Designing a nanobody against a Cellvibrio RelE/ParE toxin

The starting design is a 121-residue nanobody set mostly against a helical face of its target, a type II toxin-antitoxin system RelE/ParE family toxin from Cellvibrio. Nothing here is measured in a lab: a computer model predicts each structure and calls each effect.

Target: MMATFYFTEQAEKDLEAIIDFTVQRWGAAQSHNYIDDLEVLAQILADNPLLGAEREELSQGLRSFPYQSHLLFYVLQKDGITIVRVLHTSVDVVRYF

Starting design: QVQLQESGGGLVQPGGSLRLSCAASGRLPSKYYMSWFRQAPGKEREFVAVAVDPRGTTFYADSVQGRFTVSRDDAKNTVYLQMNSLKPEDTAVYYCAIRERIGGLATSYYWGQGTQVTVSS

Predicted complex (target, then binder):
Amino acid sequence: MMATFYFTEQAEKDLEAIIDFTVQRWGAAQSHNYIDDLEVLAQILADNPLLGAEREELSQGLRSFPYQSHLLFYVLQKDGITIVRVLHTSVDVVRYF
Amino acid sequence: QVQLQESGGGLVQPGGSLRLSCAASGRLPSKYYMSWFRQAPGKEREFVAVAVDPRGTTFYADSVQGRFTVSRDDAKNTVYLQMNSLKPEDTAVYYCAIRERIGGLATSYYWGQGTQVTVSS
């Protein structure tokens, strides 16, 4: 009944880099808050998969949603979403798709 | 066990403002987030906004970004939705919802009864 979300291996690596940077700059508590809030957002997107902006110009079926200084990129699945990348808003996203 | 009561709906002209309230009572989870959804006639219920926690983390549907503000007053177990620059397309029944945060697993929403918002010239 509940929609689910998954992260790809690459999205997990993206998050690890963000977590490392966040811990180094603002400490462990801020890193925990970032991840906790990201999980809430991921569930909201899983429940409402059309919320993100269509990014067909990058890849078929791709959508994005902003989260702090990053963009979450995801695709729809039968009963939820898969988050494929978490990229800083300043990167040239075309190079990643 | 948790009970939600929305209030503050009504009739308003385009460009106007309304503030919705949702008071929670009963047995509240230790960790939870509160959301607003809306349903226009003949349409599916859609996400509007979420107040993740008292620290002020919020997310909004694109259609309301910059016009609506969600906030929590945990002393009163109440979430608010300040709606500015209202448009006719914002006309809907607005529902408050609570969802427990359980270590990455989501539970079902607990829903309020809804409050009608009508934006009409």

Numbering runs sequentially along each chain. The binder's Y33, F47, V50, V52 and F59 cover a largely hydrophobic target patch of V40, L41, I44, L51 and Y67, while its A106 meets the target's Q43. Around this, binder residues R55, T57, R99 and R101 make polar contacts with target residues N33, D37, D47 and D36, respectively. Each step changes the current lead, initially this design.

Problem: What is V52P likely to do to binding?

Solution: Likely diminish it. Either side chain at this CDR2 position rests on the target's V40, and the binder's T57 even gains hydrogen bonds, so the contacts do not explain the loss. Proline may constrain the loop unfavorably.

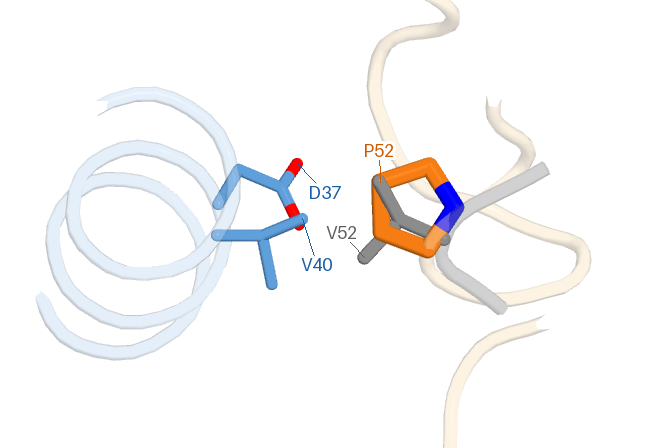
V52P near target D37 and V40, with the old side chain gray, the new one orange and target residues blue. Each close-up shows one of several predicted models, with close polar atoms joined by dashes; only those that persist from model to model count as bonds in the text.

Problem: Would you expect R55N to loosen the binder's hold?

Solution: No, the predicted hold is about the same. The shorter CDR2 side chain gives up arginine's hydrogen bond and packing with the target's N33, and the binder's R101 leaves target V40. These contacts seem dispensable here, but the lead stays as it is.

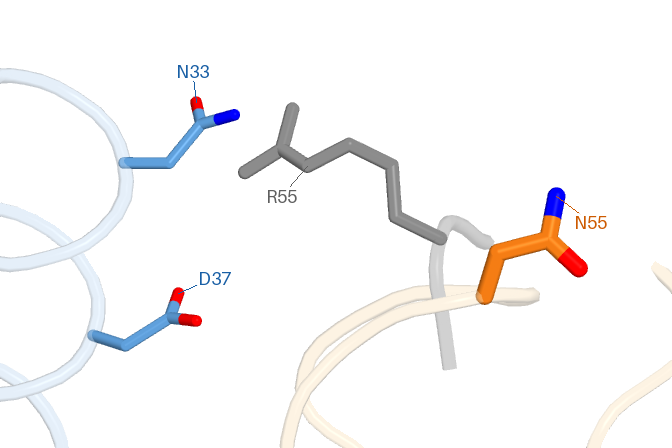
R55N near target N33 and D37.

Problem: Gain, loss or no change from P54S/S108P?

Solution: A predicted gain, and both changes are kept. In CDR3, proline settles against the target's M2, which serine only grazed, although the binder's A106 loses target Q43. Position 54 in CDR2 has no lasting contact either way. The added nonpolar contact may help, but neither change is tested alone.

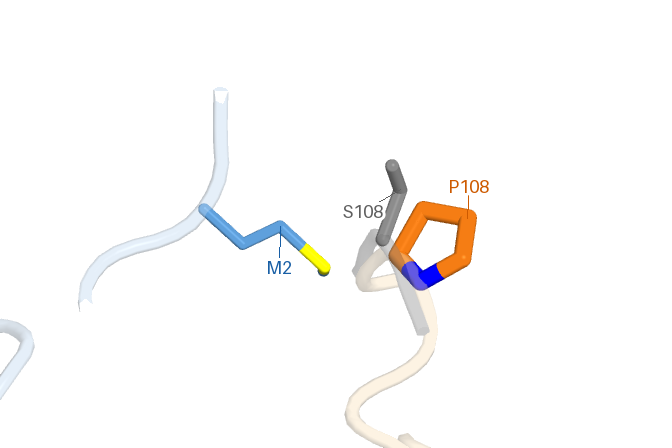
S108P near target M2.

Problem: Does the Y33E/R101V variant outperform the current lead?

Solution: No, it is predicted to bind far worse. In CDR1, glutamate only brushes the target's V40 and I44, where tyrosine lay against V40. In CDR3, valine loses arginine's hydrogen bond to the target's D36 backbone and most of its packing. This step cannot apportion the blame.

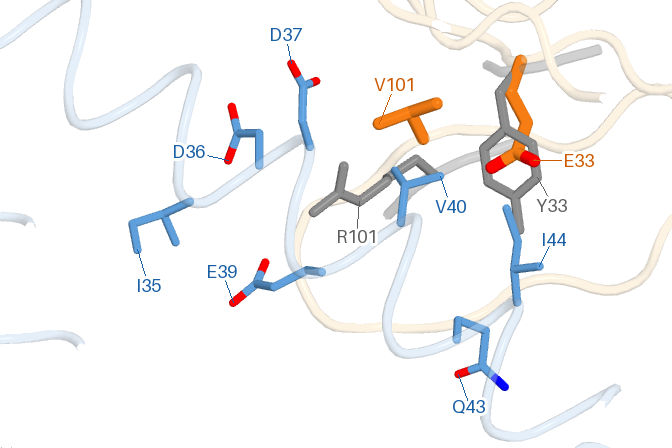
Y33E/R101V near target D36, E39, V40 and I44.

Problem: What is P29A/A106P likely to do to binding?

Solution: Likely enhance it, and the pair enters the lead. Alanine 106 in CDR3 had been resting on the target's M2; proline reaches both M2 and Q43, and the binder's framework F47 picks up target N48. Position 29 in CDR1 makes no stable contact. The ring may fill space and steady CDR3, though the credit belongs to the pair.

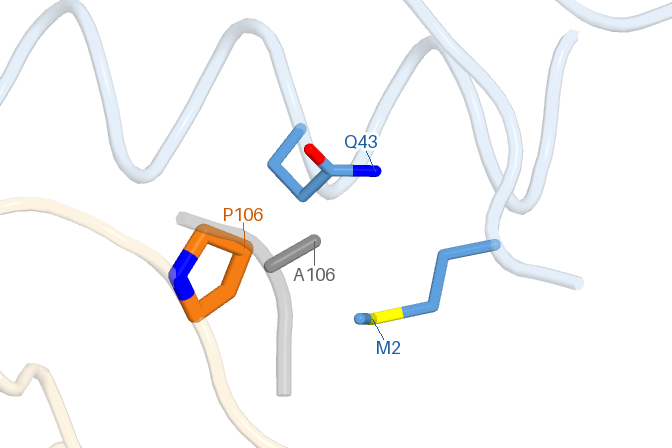
A106P near target M2 and Q43.

Problem: Would you expect T57N/P106V to loosen the hold?

Solution: Yes, the predicted hold loosens greatly. The changes remove the CDR2 threonine hydrogen-bonded to target D37 and the CDR3 proline against target M2 and Q43. The model cannot place this variant reliably, so its contacts are unknown.

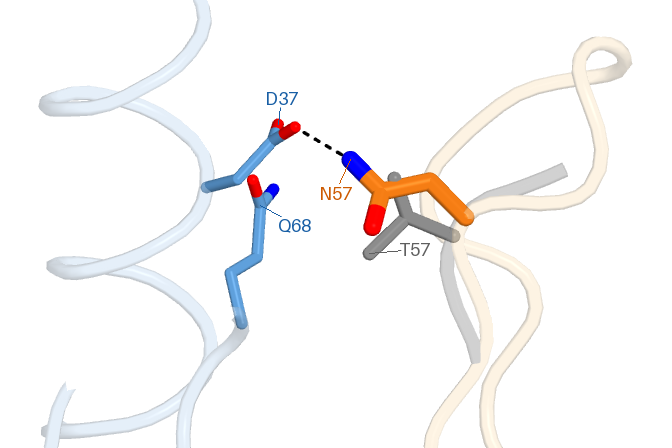
T57N near target D37 and Q68.

Problem: Gain, loss or no change from R55F?

Solution: A large predicted loss. In the current lead, R55 hydrogen-bonds to the target's N33 and also forms a salt bridge with its D37. Phenylalanine retains only packing against N33. Since asparagine was tolerated earlier, the trouble may be a hydrophobic ring in polar surroundings as much as the missing charge.

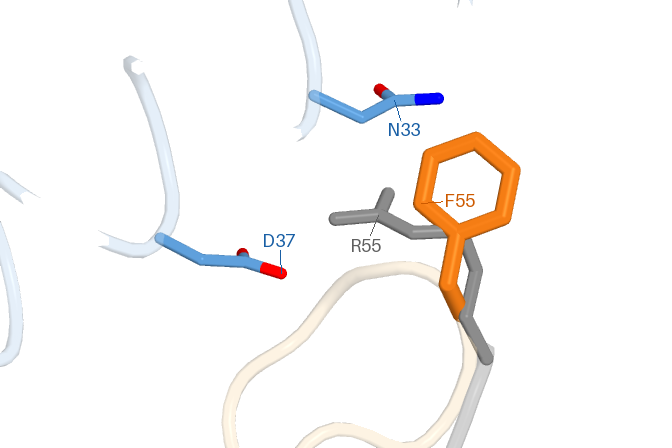
R55F near target N33 and D37.

Problem: Does the Y33V variant outperform the current lead?

Solution: No, it falls far short in predicted binding. Valine still touches the target's V40, but binder F47 loses target N48 and binder P106 loses target Q43. The change may shift how the wider interface sits.

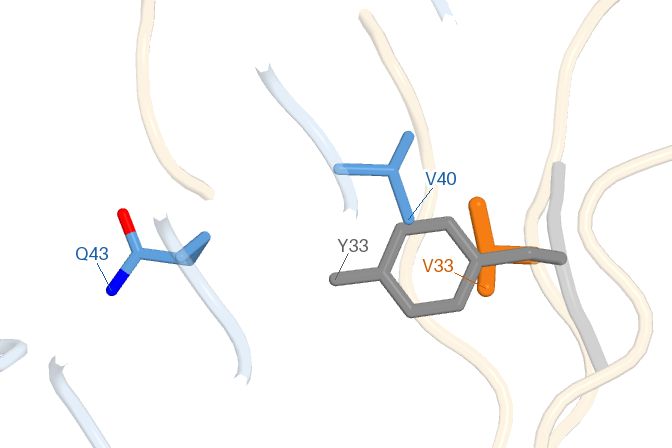
Y33V near target V40 and Q43.

Problem: What is Y33F/T57S likely to do to binding?

Solution: Likely diminish it greatly. Phenylalanine lies against the target's V40 and I44, and serine preserves the hydrogen bond to target D37. The binder's R99 and Y109 add contacts, while its P106 loses target Q43. These contacts hardly explain so large a drop from two conservative changes.

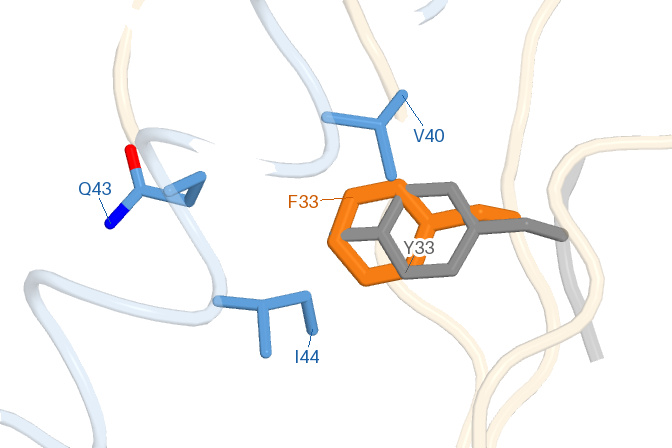
Y33F near target V40, Q43 and I44.

Problem: Would you expect V50M/F59V to loosen the hold?

Solution: Yes, the modelled hold is far looser, with no dependable binding arrangement. In the lead, these CDR2 residues cover the hydrophobic patch, V50 on target I44 and F59 on target L41 and Y67. Lengthening one and shrinking the other plausibly spoils the fit.

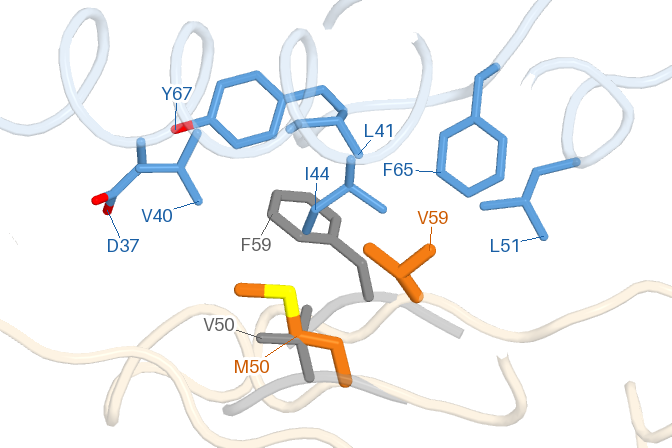
V50M/F59V near target L41, I44 and Y67.

Problem: Gain, loss or no change from R101E?

Solution: A predicted loss. The lead's R101 forms a salt bridge with the target's E39 and leans on its V40. Glutamate loses the bridge and scarcely reaches V40, and binder R55 drops its hydrogen bond to target N33. A negative charge probably sits poorly beside the target's acidic D36 and E39.

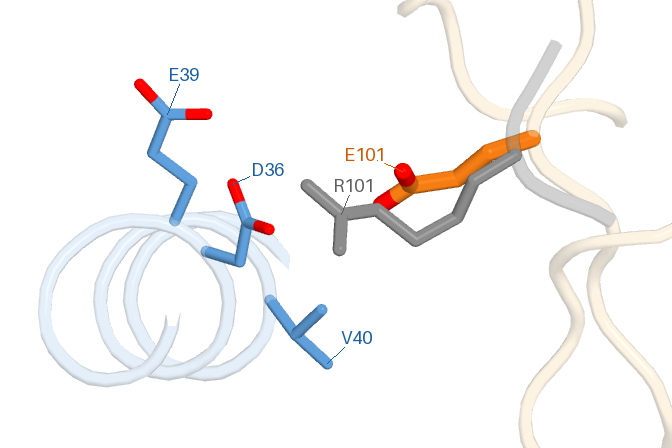
R101E near target D36, E39 and V40.

Problem: Does the Y33W/R101H variant outperform the current lead?

Solution: No, it is expected to bind far worse. Tryptophan spans the target's V40 and Q43, while binder P106 loses Q43. Histidine, shorter than arginine and mostly neutral, keeps neither the bridge to target E39 nor the V40 contact. Either change could be responsible.

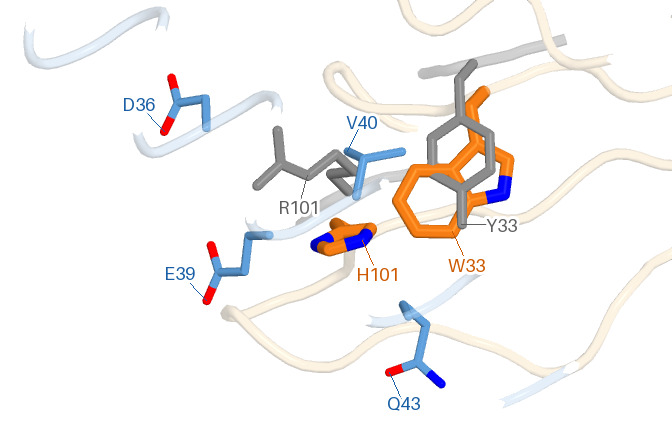
Y33W/R101H near target E39, V40 and Q43.

Problem: What is K31Y/P106T likely to do to binding?

Solution: Likely diminish it sharply. Tyrosine gives up the salt bridge that K31 in CDR1 makes with target D36. Threonine only skims target M2 and misses Q43, and binder R101 leaves target V40. A new hydrogen bond from binder Y109 to target D47 apparently cannot compensate.

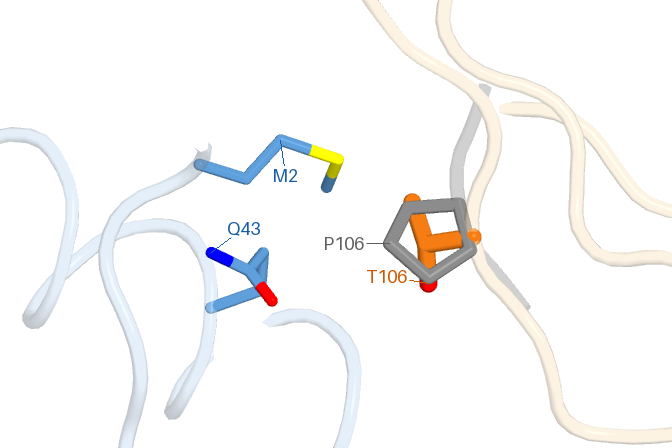
P106T near target M2 and Q43.

Problem: Would you expect Y33E alone to loosen the hold?

Solution: No, the predicted hold tightens, and the change is kept. Glutamate makes only glancing contact with the target's V40 and I44, and binder R55 loses its hydrogen bond to target N33, so the contacts do not explain the gain. The result casts suspicion on R101V in the earlier Y33E/R101V pair, although the lead has changed since then.

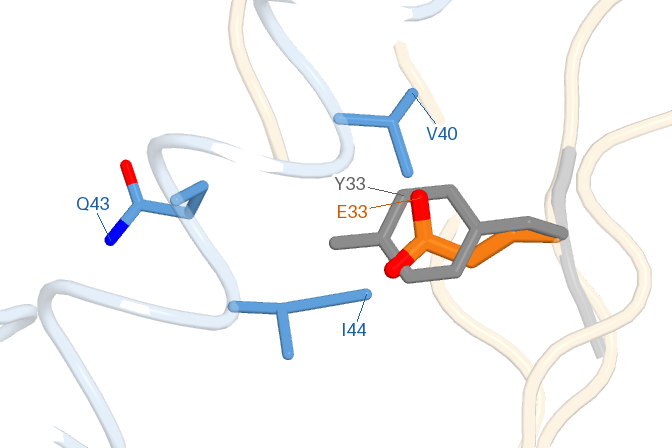
Y33E near target V40, Q43 and I44.

Problem: Gain, loss or no change from D53N?

Solution: A predicted gain, also carried forward. The binder's D53 in CDR2 sits close to the target's D37, negative beside negative. Asparagine is similar in size but neutral, and it hydrogen-bonds to D37, while binder R55 regains its bond to target N33. Trading repulsion for a hydrogen bond is the likely benefit.

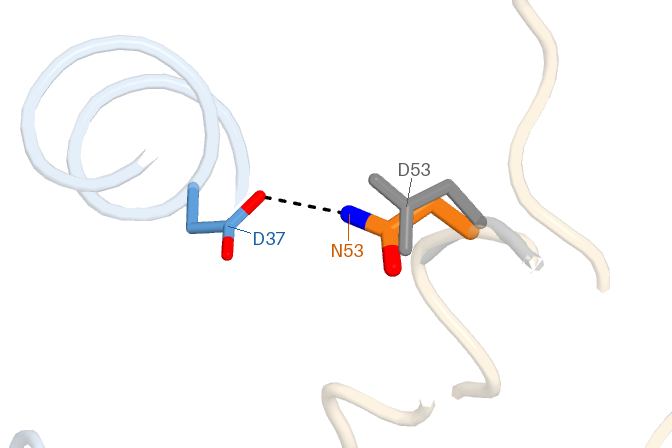
D53N near target D37.

Problem: Does the K31R/P106I variant outperform the current lead?

Solution: No, it underperforms in predicted binding. Arginine retains the positive charge but not lysine's salt bridge to target D36. Isoleucine still meets target M2 and Q43, yet binder R101 loses target V40. Geometry may matter beyond charge and hydrophobicity, though the two effects cannot be separated.

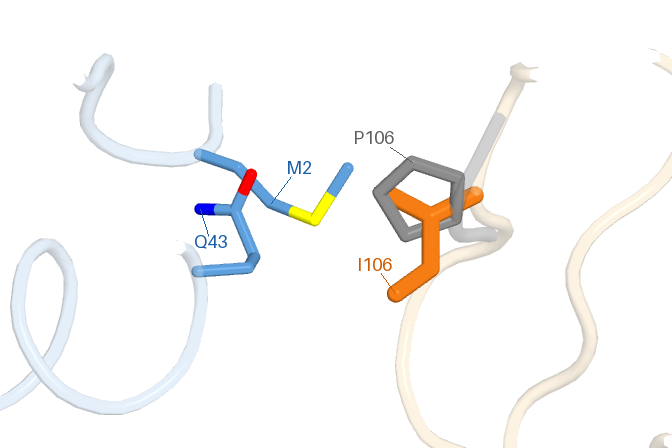
P106I near target M2 and Q43.

The best design overall carries P29A/Y33E/D53N/P54S/A106P/S108P. It is predicted to bind far better than the start, and its interface is modelled with confidence.

Final design: QVQLQESGGGLVQPGGSLRLSCAASGRLASKYEMSWFRQAPGKEREFVAVAVNSRGTTFYADSVQGRFTVSRDDAKNTVYLQMNSLKPEDTAVYYCAIRERIGGLPTPYYWGQGTQVTVSS

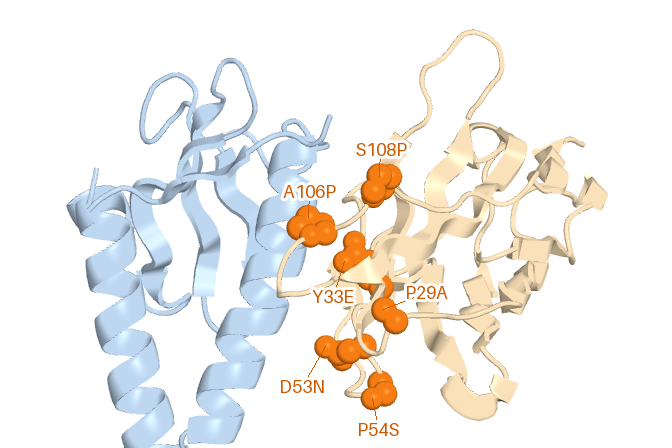
The final complex, with the target pale blue, the binder pale orange and side chains that differ from the start as orange spheres.

For this target, the predictions favor a hydrophobic center with a polar, largely positive rim. Binder F47, V50, V52 and F59 cover target V40, L41, I44, L51, F65 and Y67. Binder K31, R55 and R99 pair with target D36, D37 and D47, while N53 and T57 hydrogen-bond to D37. Arginine is the preferred side chain at binder position 101, against target V40. So is proline at 106, against target M2 and Q43, though that position was only ever changed alongside another. At binder position 33, glutamate beats tyrosine despite making less contact.

The predictions disfavor acidic side chains at binder positions 53 and 101, phenylalanine at 55, proline at 52, valine at 33, and reshaping 50 and 59 together. They reward a suitable partner for each part of the target, and extra contacts alone do not assure a gain.